Student: The target is a DNA-binding MarR family transcriptional regulator from Actinomycetes: MTTRGHRTQADPEPAPELWSELADLVLRIAREIQFRGYTDPDAVTLSTSEGMVMRHLQRGDGTTPTLLAEETGLQRTNLSVVLRGLERKGLVERTVSPRDRRYVTVSATERGHRNYELVRQEWARAVSEAAGGDAQDLQAATSLLRTIESGLVETRPATSGRSGARAE

The starting binder is: SELQELYLEQQDLTSQRQAALFEEFGIDVDEWDHDHDHHDEHHSAEEIAEFEALADAIWAEWEAFLAAYFALQ

This is the structural model for those sequences.
Amino acid sequence: MTTRGHRTQADPEPAPELWSELADLVLRIAREIQFRGYTDPDAVTLSTSEGMVMRHLQRGDGTTPTLLAEETGLQRTNLSVVLRGLERKGLVERTVSPRDRRYVTVSATERGHRNYELVRQEWARAVSEAAGGDAQDLQAATSLLRTIESGLVETRPATSGRSGARAE
Amino acid sequence: SELQELYLEQQDLTSQRQAALFEEFGIDVDEWDHDHDHHDEHHSAEEIAEFEALADAIWAEWEAFLAAYFALQ
């Protein structure tokens, strides 16, 4: 079903103010979460870049530095420095690929997986406490944010437009 | 906004500084990532320690920038 004849101007105009507010809130909330201290003394604090790396490493049994740089948007030399720091913290390990010795596989250690879960629990606590424990609209909000994230990822500029990858 | 442009400029500067450091020390990032122990016949252990300290310092400066940037929000 198309909405071409149904929708010319009316709906986008009321939405822009609310969409702008949503985008602003997402950016502000992310900043607040990132810079809060942790309450669990066993949780190793992750910077934004470390968090992105560790998140991608939860999704599989390992990846290459090249693919990880592409997934995280980090420049290769920045990624290498971040990975070395994570390795010194005991959260990441590297092994030579058994299929092709020219490649290295980067993966989270068992401690790295557990630490990321602790970090997520700290984030959940901060957000839940800030909301006063109100979860009435949590499912709907999470669903909408997931939809937005998927759409932004799908519409990322082509690789020719992604130079200047993020350092965090 | 001007704050967003500052963020992107510092991000790019950090990337350029790391790339320049790898080039200055003659370290190929692909071989660096591949070398499990970071032992390189072309560099002494002291040179490797110096490189890592400088690379860590560049990254620490970026992280300090982030903390200051968000404190101004």
């Amino acid at each position: 079903m198309t909405t071409r004849g149904h929708r010319t101007q009316a709906d986008p105009e009321p939405a822009p103010e609310l969409w702008s507010e949503l985008a602003d809130l997402v950016l502000r909330i992310a900043r607040e979460i990132q810079f809060r201290g942790y309450t669990d003394p066993d949780a190793v604090t992750l910077s934004t870049s470390e968090g992105m790396v560790m998140r991608h490493l939860q999704r599989g049994d390992g990846t290459t530095p090249t693919l990880l740089a592409e997934e995280t948007g980090l420049q290769r030399t920045n990624l290498s420095v971040v990975l070395r720091g994570l390795e010194r913290k005991g959260l990441v390990e590297r092994t030579v690929s058994p299929r092709d010795r020219r490649y290295v596989t980067v993966s989270a250690t068992e401690r790295g997986h557990r630490n990321y879960e602790l970090v997520r629990q700290e984030w959940a606590r901060a957000v839940s406490e800030a909301a006063g424990g109100d979860a009435q609209d949590l499912q709907a909000a999470t669903s909408l944010l997931r939809t937005i994230e998927s759409g932004l990822v799908e519409t990322r500029p082509a690789t020719s437009g992604r130079s200047g990858a993020r350092a965090e | 906004s001007e704050l967003q442009e500052l963020y992107l400029e510092q991000q790019d500067l950090t990337s350029q500084r790391q790339a320049a450091l790898f080039e200055e020390f003659g370290i190929d990032v692909d071989e660096w990532d591949h070398d499990h122990d970071h032992h390189d016949e072309h560099h002494s252990a002291e040179e490797i320690a110096e490189f890592e300290a400088l690379a860590d310092a560049i990254w620490a400066e970026w992280e300090a920038f982030l903390a200051a940037y968000f404190a101004l929000q």

Where do they meet?

Tutor: The binder's three helices cover a largely helical site, with the target's Thr77, Asn78 and Val81 in the middle and Phe35 to one side. Target Arg76, Arg84 and Arg88 pair with acidic binder residues. The structures and outcomes here are all computed, with no measured affinities behind them.

Student: What happens in the first trial, Tyr7Ile/Asp30Ser?

Tutor: The pair is predicted to be deleterious, and no reliable pose emerges. Binder Tyr7 has no steady contact in the starting design, while Asp30 forms a salt bridge with target Arg76. Losing that charge is a plausible cause, but neither mutation is tested alone.

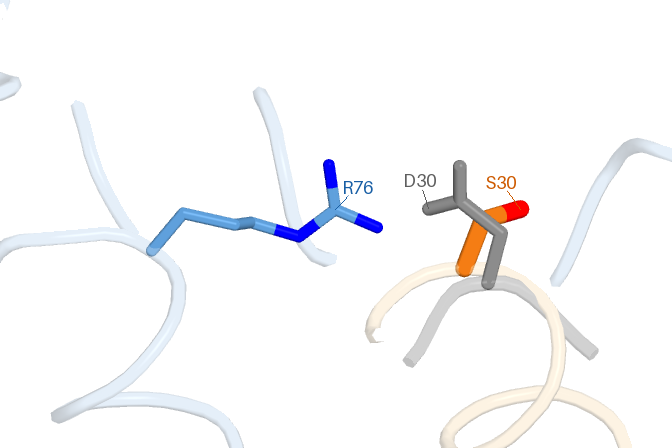
Asp30Ser beside target Arg76, with the old side chain gray, the new one orange and target residues blue. The close-ups each come from a single predicted structure, whose polar contacts are dashed; the text goes by what most predictions agree on, which may be fewer bonds.

Student: And Asp56Val/Ala67Glu?

Tutor: The modelled interaction gets weaker. Valine only grazes target Arg88, where Asp56 makes a salt bridge, while Glu67 rests against target Phe35 as alanine does. Binder His36 gains a hydrogen bond to target Glu87, but Gln18 leaves target Thr77. The missing bridge may matter, though the mutations come together.

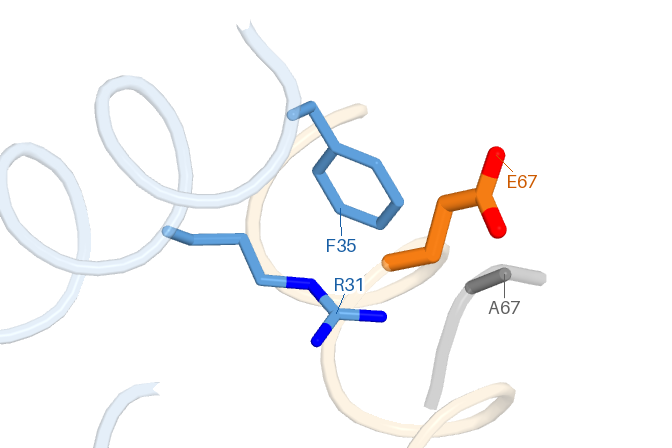
Ala67Glu with target Arg31 and Phe35.

Student: What about Ala19Ser?

Tutor: It is predicted to be neutral. Either side chain just brushes target Thr77, so the hydroxyl seems to add little. Some packing elsewhere disappears without evident cost, and the starting design remains the incumbent, our best so far.

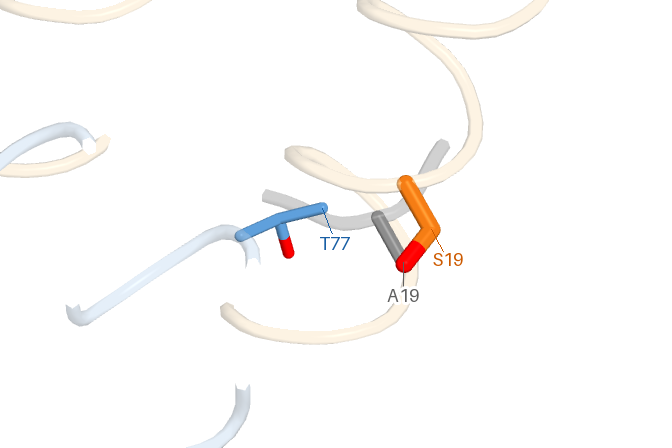
Ala19Ser near target Thr77.

Student: How does Asp56Lys fare?

Tutor: The predicted effect is negative. The salt bridge to target Arg88 goes, lysine scarcely reaches target Val81, and binder His34 loses its packing on target Tyr103. Both valine and lysine give up the bridge, which suggests that this position needs an acid to complement the arginine.

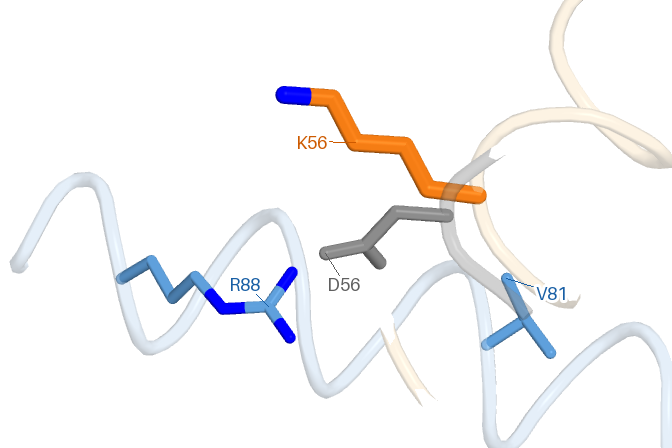
Asp56Lys with target Val81 and Arg88.

Student: What does Phe22Thr do?

Tutor: It is predicted to bind far worse, with no trustworthy placement on the target. The binder's phenylalanine lies against target Thr77, and a short, polar threonine probably cannot supply the same nonpolar surface.

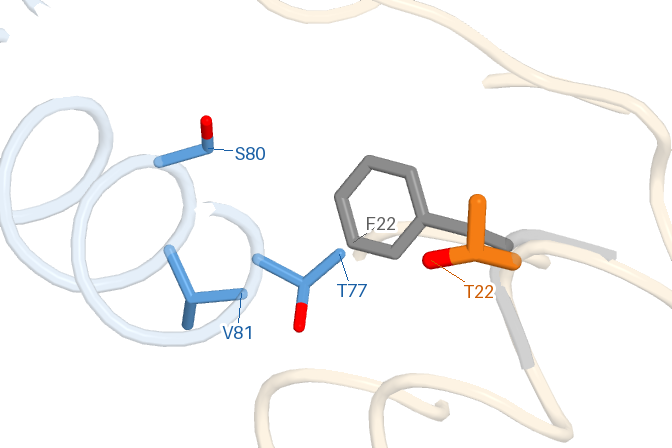
Phe22Thr laid onto the incumbent's pose, with target Thr77, Ser80 and Val81.

Student: And Asp33Tyr?

Tutor: This is predicted to be deleterious. Binder Asp33 touches target Pro65, forms a salt bridge with Arg76, and hydrogen-bonds to Ser80 and, through its backbone, Arg94. Tyrosine, in a different pose, packs against the target's Pro65, Leu83 and Arg94 and hydrogen-bonds to Glu87. Those contacts apparently cannot replace a compact, charged network.

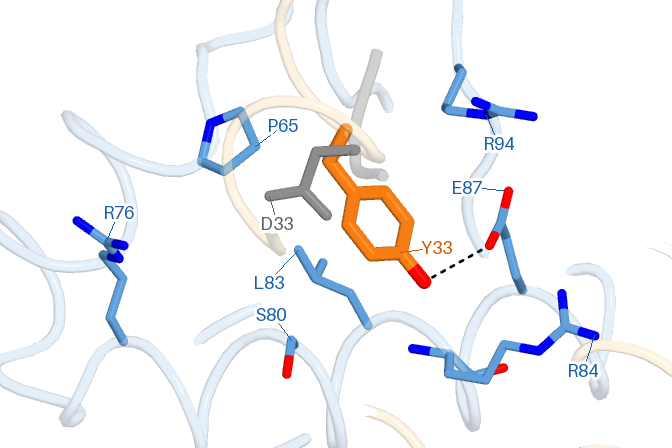
Asp33Tyr among target Pro65, Arg76, Ser80, Leu83, Glu87 and Arg94.

Student: What comes of Gln11Val/Trp62Thr?

Tutor: The predicted effect is strongly negative, and the pose becomes uncertain. Neither original residue touches the target steadily, so contacts don't explain it. Valine and threonine are both beta-branched and relatively poor helix formers, which might unsettle the binder itself.

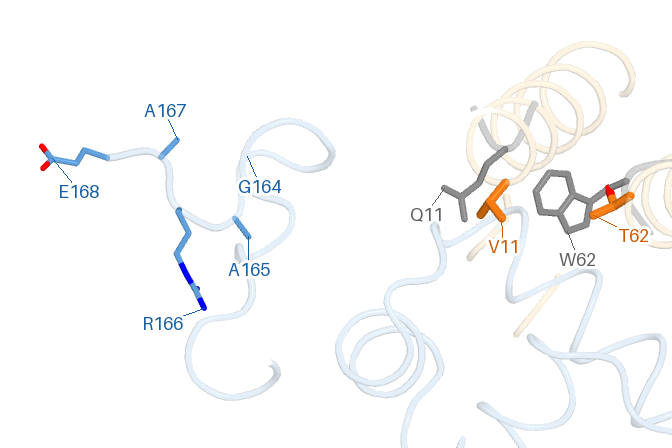
Gln11Val/Trp62Thr with target residues Gly164 to Glu168.

Student: How about Val29Tyr/His36Gln?

Tutor: The modelled interaction weakens. Tyr29 keeps valine's packing on target Arg76 and Thr77. Gln36 retains a hydrogen bond to the backbone of target Arg94 and touches Val96, but the bond from its own backbone is gone. The pose shifts, and binder Ser15 loses its hydrogen bond to target Asn78. Either mutation could be responsible.

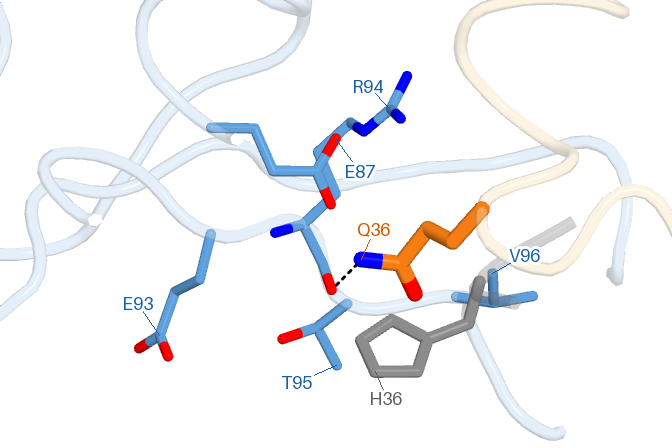
His36Gln beside target Arg94 and Val96.

Student: And Leu66Ile/Ala67Ser?

Tutor: The prediction is essentially unchanged. Binder position 66 still skims target Phe35, and 67 still packs against it. Such conservative swaps seem tolerated here, but the starting design stays the incumbent.

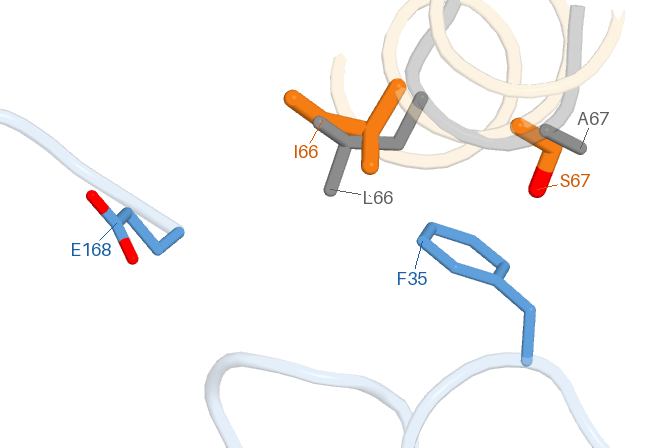
Leu66Ile/Ala67Ser with target Phe35 and Glu168.

Student: What does Ala55Ile give?

Tutor: It is predicted to bind far better and becomes the incumbent. Both residues pack on target Val81, but isoleucine offers more hydrophobic surface and plausibly fits more snugly. The pose also shifts: binder Gln4 and Tyr7 reach target Phe35, and Tyr7 hydrogen-bonds to the backbone of target Thr48. Binder Ser15 and Gln18 trade some contacts, now hydrogen-bonding to target Gln75 and Asn78 respectively. The benefit may owe much to this reseating.

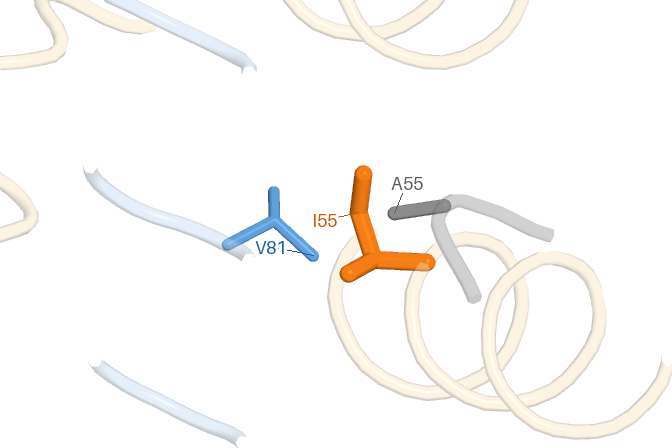
Ala55Ile against target Val81.

Student: With Ile55 in place, what about Gln18Glu?

Tutor: The modelled interaction gets much weaker, leaving no dependable pose. Binder Gln18 hydrogen-bonds to target Asn78 and packs on Val81. Glutamate has nearly the same shape, but it lacks the amide's donor group and puts a charge beside a nonpolar residue, which is probably costly.

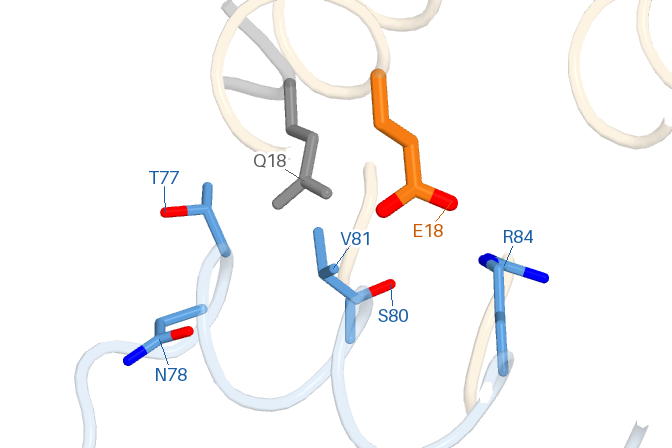
Gln18Glu with target Thr77, Asn78, Val81 and Arg84.

Student: And Ser15Ala/Val29Pro?

Tutor: The pair is predicted to be strongly deleterious, and the binder cannot be placed with confidence. Alanine lacks the hydroxyl that Ser15 can offer target Gln75. Proline may distort the second helix where Val29 meets target Arg76 and Thr77. These explanations cannot be separated.

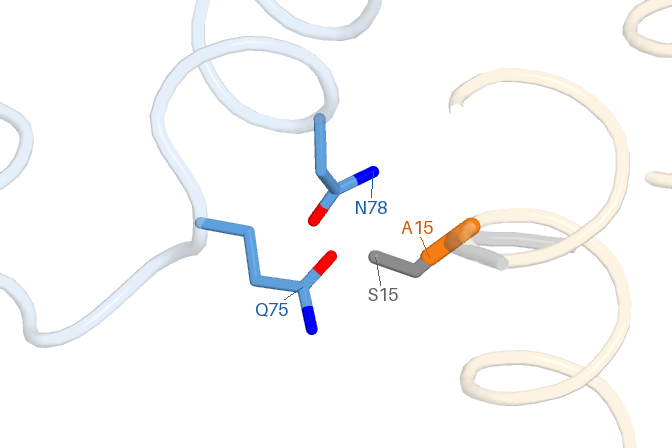
Ser15Ala laid onto the incumbent's pose, beside target Gln75 and Asn78.

Student: What is the effect of Tyr7Phe?

Tutor: It is predicted to bind much worse. The ring still meets target Phe35, but both the packing on Thr48 and the hydrogen bond to its backbone vanish. Binder Gln11 also loses hydrogen bonds to target Thr48 and Ser49. Since only a hydroxyl is removed, that group likely anchors this stretch of the first helix in the shifted pose.

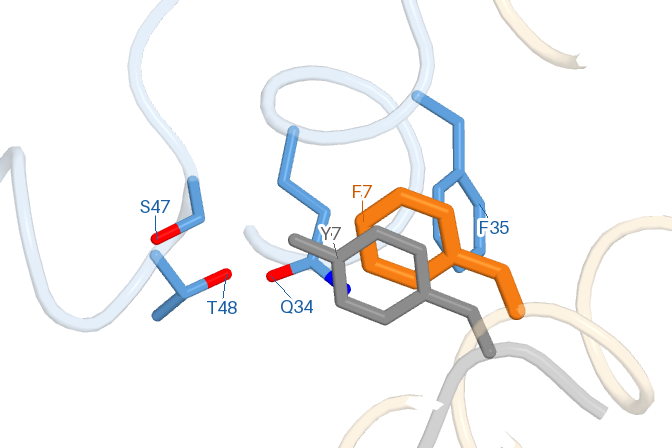
Tyr7Phe with target Phe35 and Thr48.

Student: How does Phe22Asn/Trp62Thr turn out?

Tutor: The predicted effect is heavily negative, with no convincing pose. In the incumbent, Phe22 covers target Thr77 and Val81, while Trp62 hardly reaches target Ser47. The result fits Phe22Thr in suggesting a need for nonpolar bulk. However, Trp62Thr also appears in an earlier unfavorable pair and may contribute.

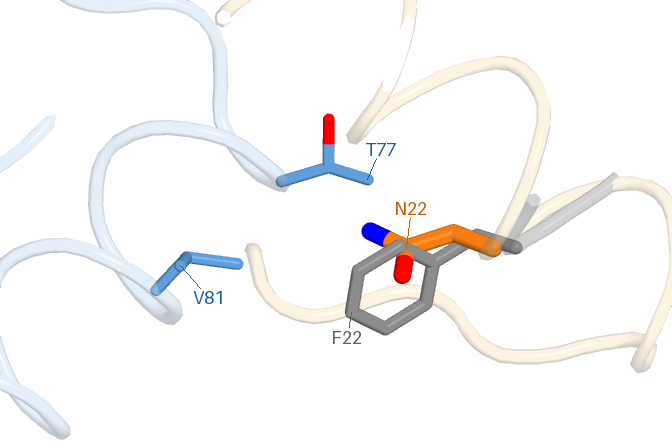
Phe22Asn laid onto the incumbent's pose, with target Thr77 and Val81.

Student: And Ser15Thr/Gln18Tyr?

Tutor: This pair is predicted to be beneficial, and joins Ile55 in the new incumbent. Thr15 packs on target Gln75 and Asn78, and its hydrogen bond goes to Asn78 instead of Gln75. Tyr18 gives up glutamine's hydrogen bond but lies against target Asn78 and Val81, while binder Phe22 and Trp59 lose contact with Val81. Larger, uncharged side chains may cover this patch better, though neither mutation can take the credit alone.

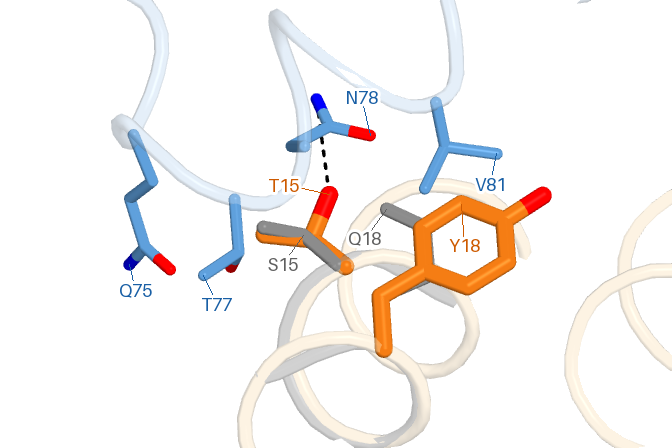
Ser15Thr/Gln18Tyr with target Gln75, Thr77, Asn78 and Val81.

Student: What about Thr15Ser/Trp59Lys?

Tutor: The modelled interaction gets far weaker. Ser15 hydrogen-bonds to target Gln75 and Asn78 but lacks threonine's packing. Trp59 rests on target Gly85, whereas lysine reaches the target's Val81 and Val82, hydrogen-bonds to Ser47 and forms a salt bridge with Glu50. The pose shifts, however, taking binder Gln4 and Tyr7 off target Phe35 and parting binder Glu5 from target Arg31. The new contacts seem not to repay those losses.

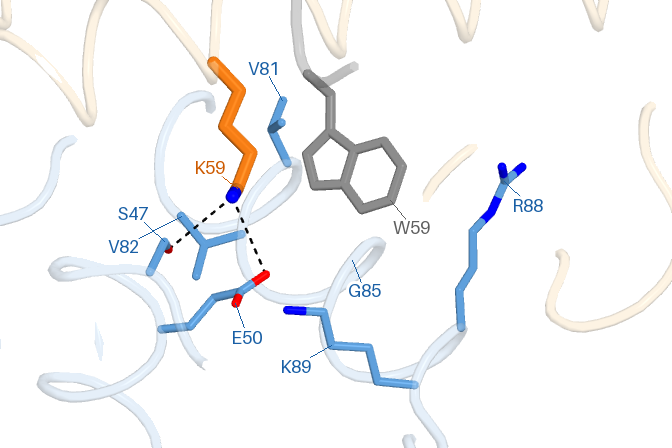
Trp59Lys with target Ser47, Glu50, Val81, Val82 and Gly85.

Student: Which design is best overall?

Tutor: The one carrying Ser15Thr/Gln18Tyr/Ala55Ile, which has a confidently modelled interface and is predicted to bind far better than the start. Its sequence is: SELQELYLEQQDLTTQRYAALFEEFGIDVDEWDHDHDHHDEHHSAEEIAEFEALIDAIWAEWEAFLAAYFALQ

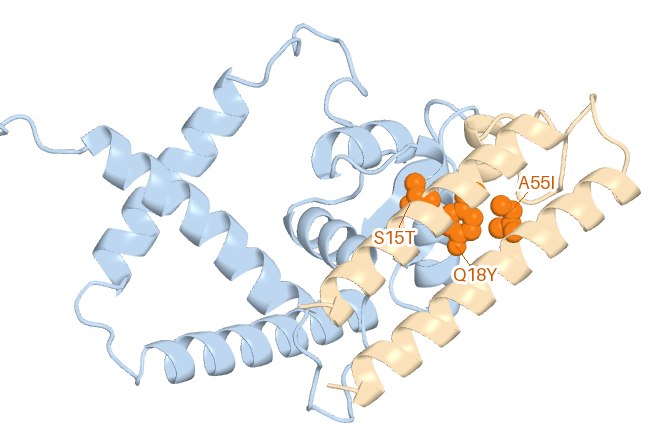
The final complex, with the target pale blue, the binder pale orange and side chains that differ from the start as orange spheres.

Student: So what does this target want from a binder?

Tutor: The predictions favor hydrophobic bulk on the central patch, with binder Ile55 against target Val81 and Phe22 against target Thr77. Binder Thr15 and Tyr18 are favored as a pair around target Asn78. Binder Tyr7 offers a ring to target Phe35 and a hydroxyl to the backbone of Thr48. The target's arginines suit acids: binder Asp33 at Arg76, Asp56 at Arg88 and, with less direct support, Asp30 at Arg76.

The predictions argue against removing those acids or the Tyr7 hydroxyl, placing a negative charge at binder position 18, or putting a small polar residue at 22. They also counsel caution over replacing Trp59 or Trp62 or introducing a helical proline, though these changes appear only in pairs. A new contact is worth weighing against whatever the rest of the interface gives up for it.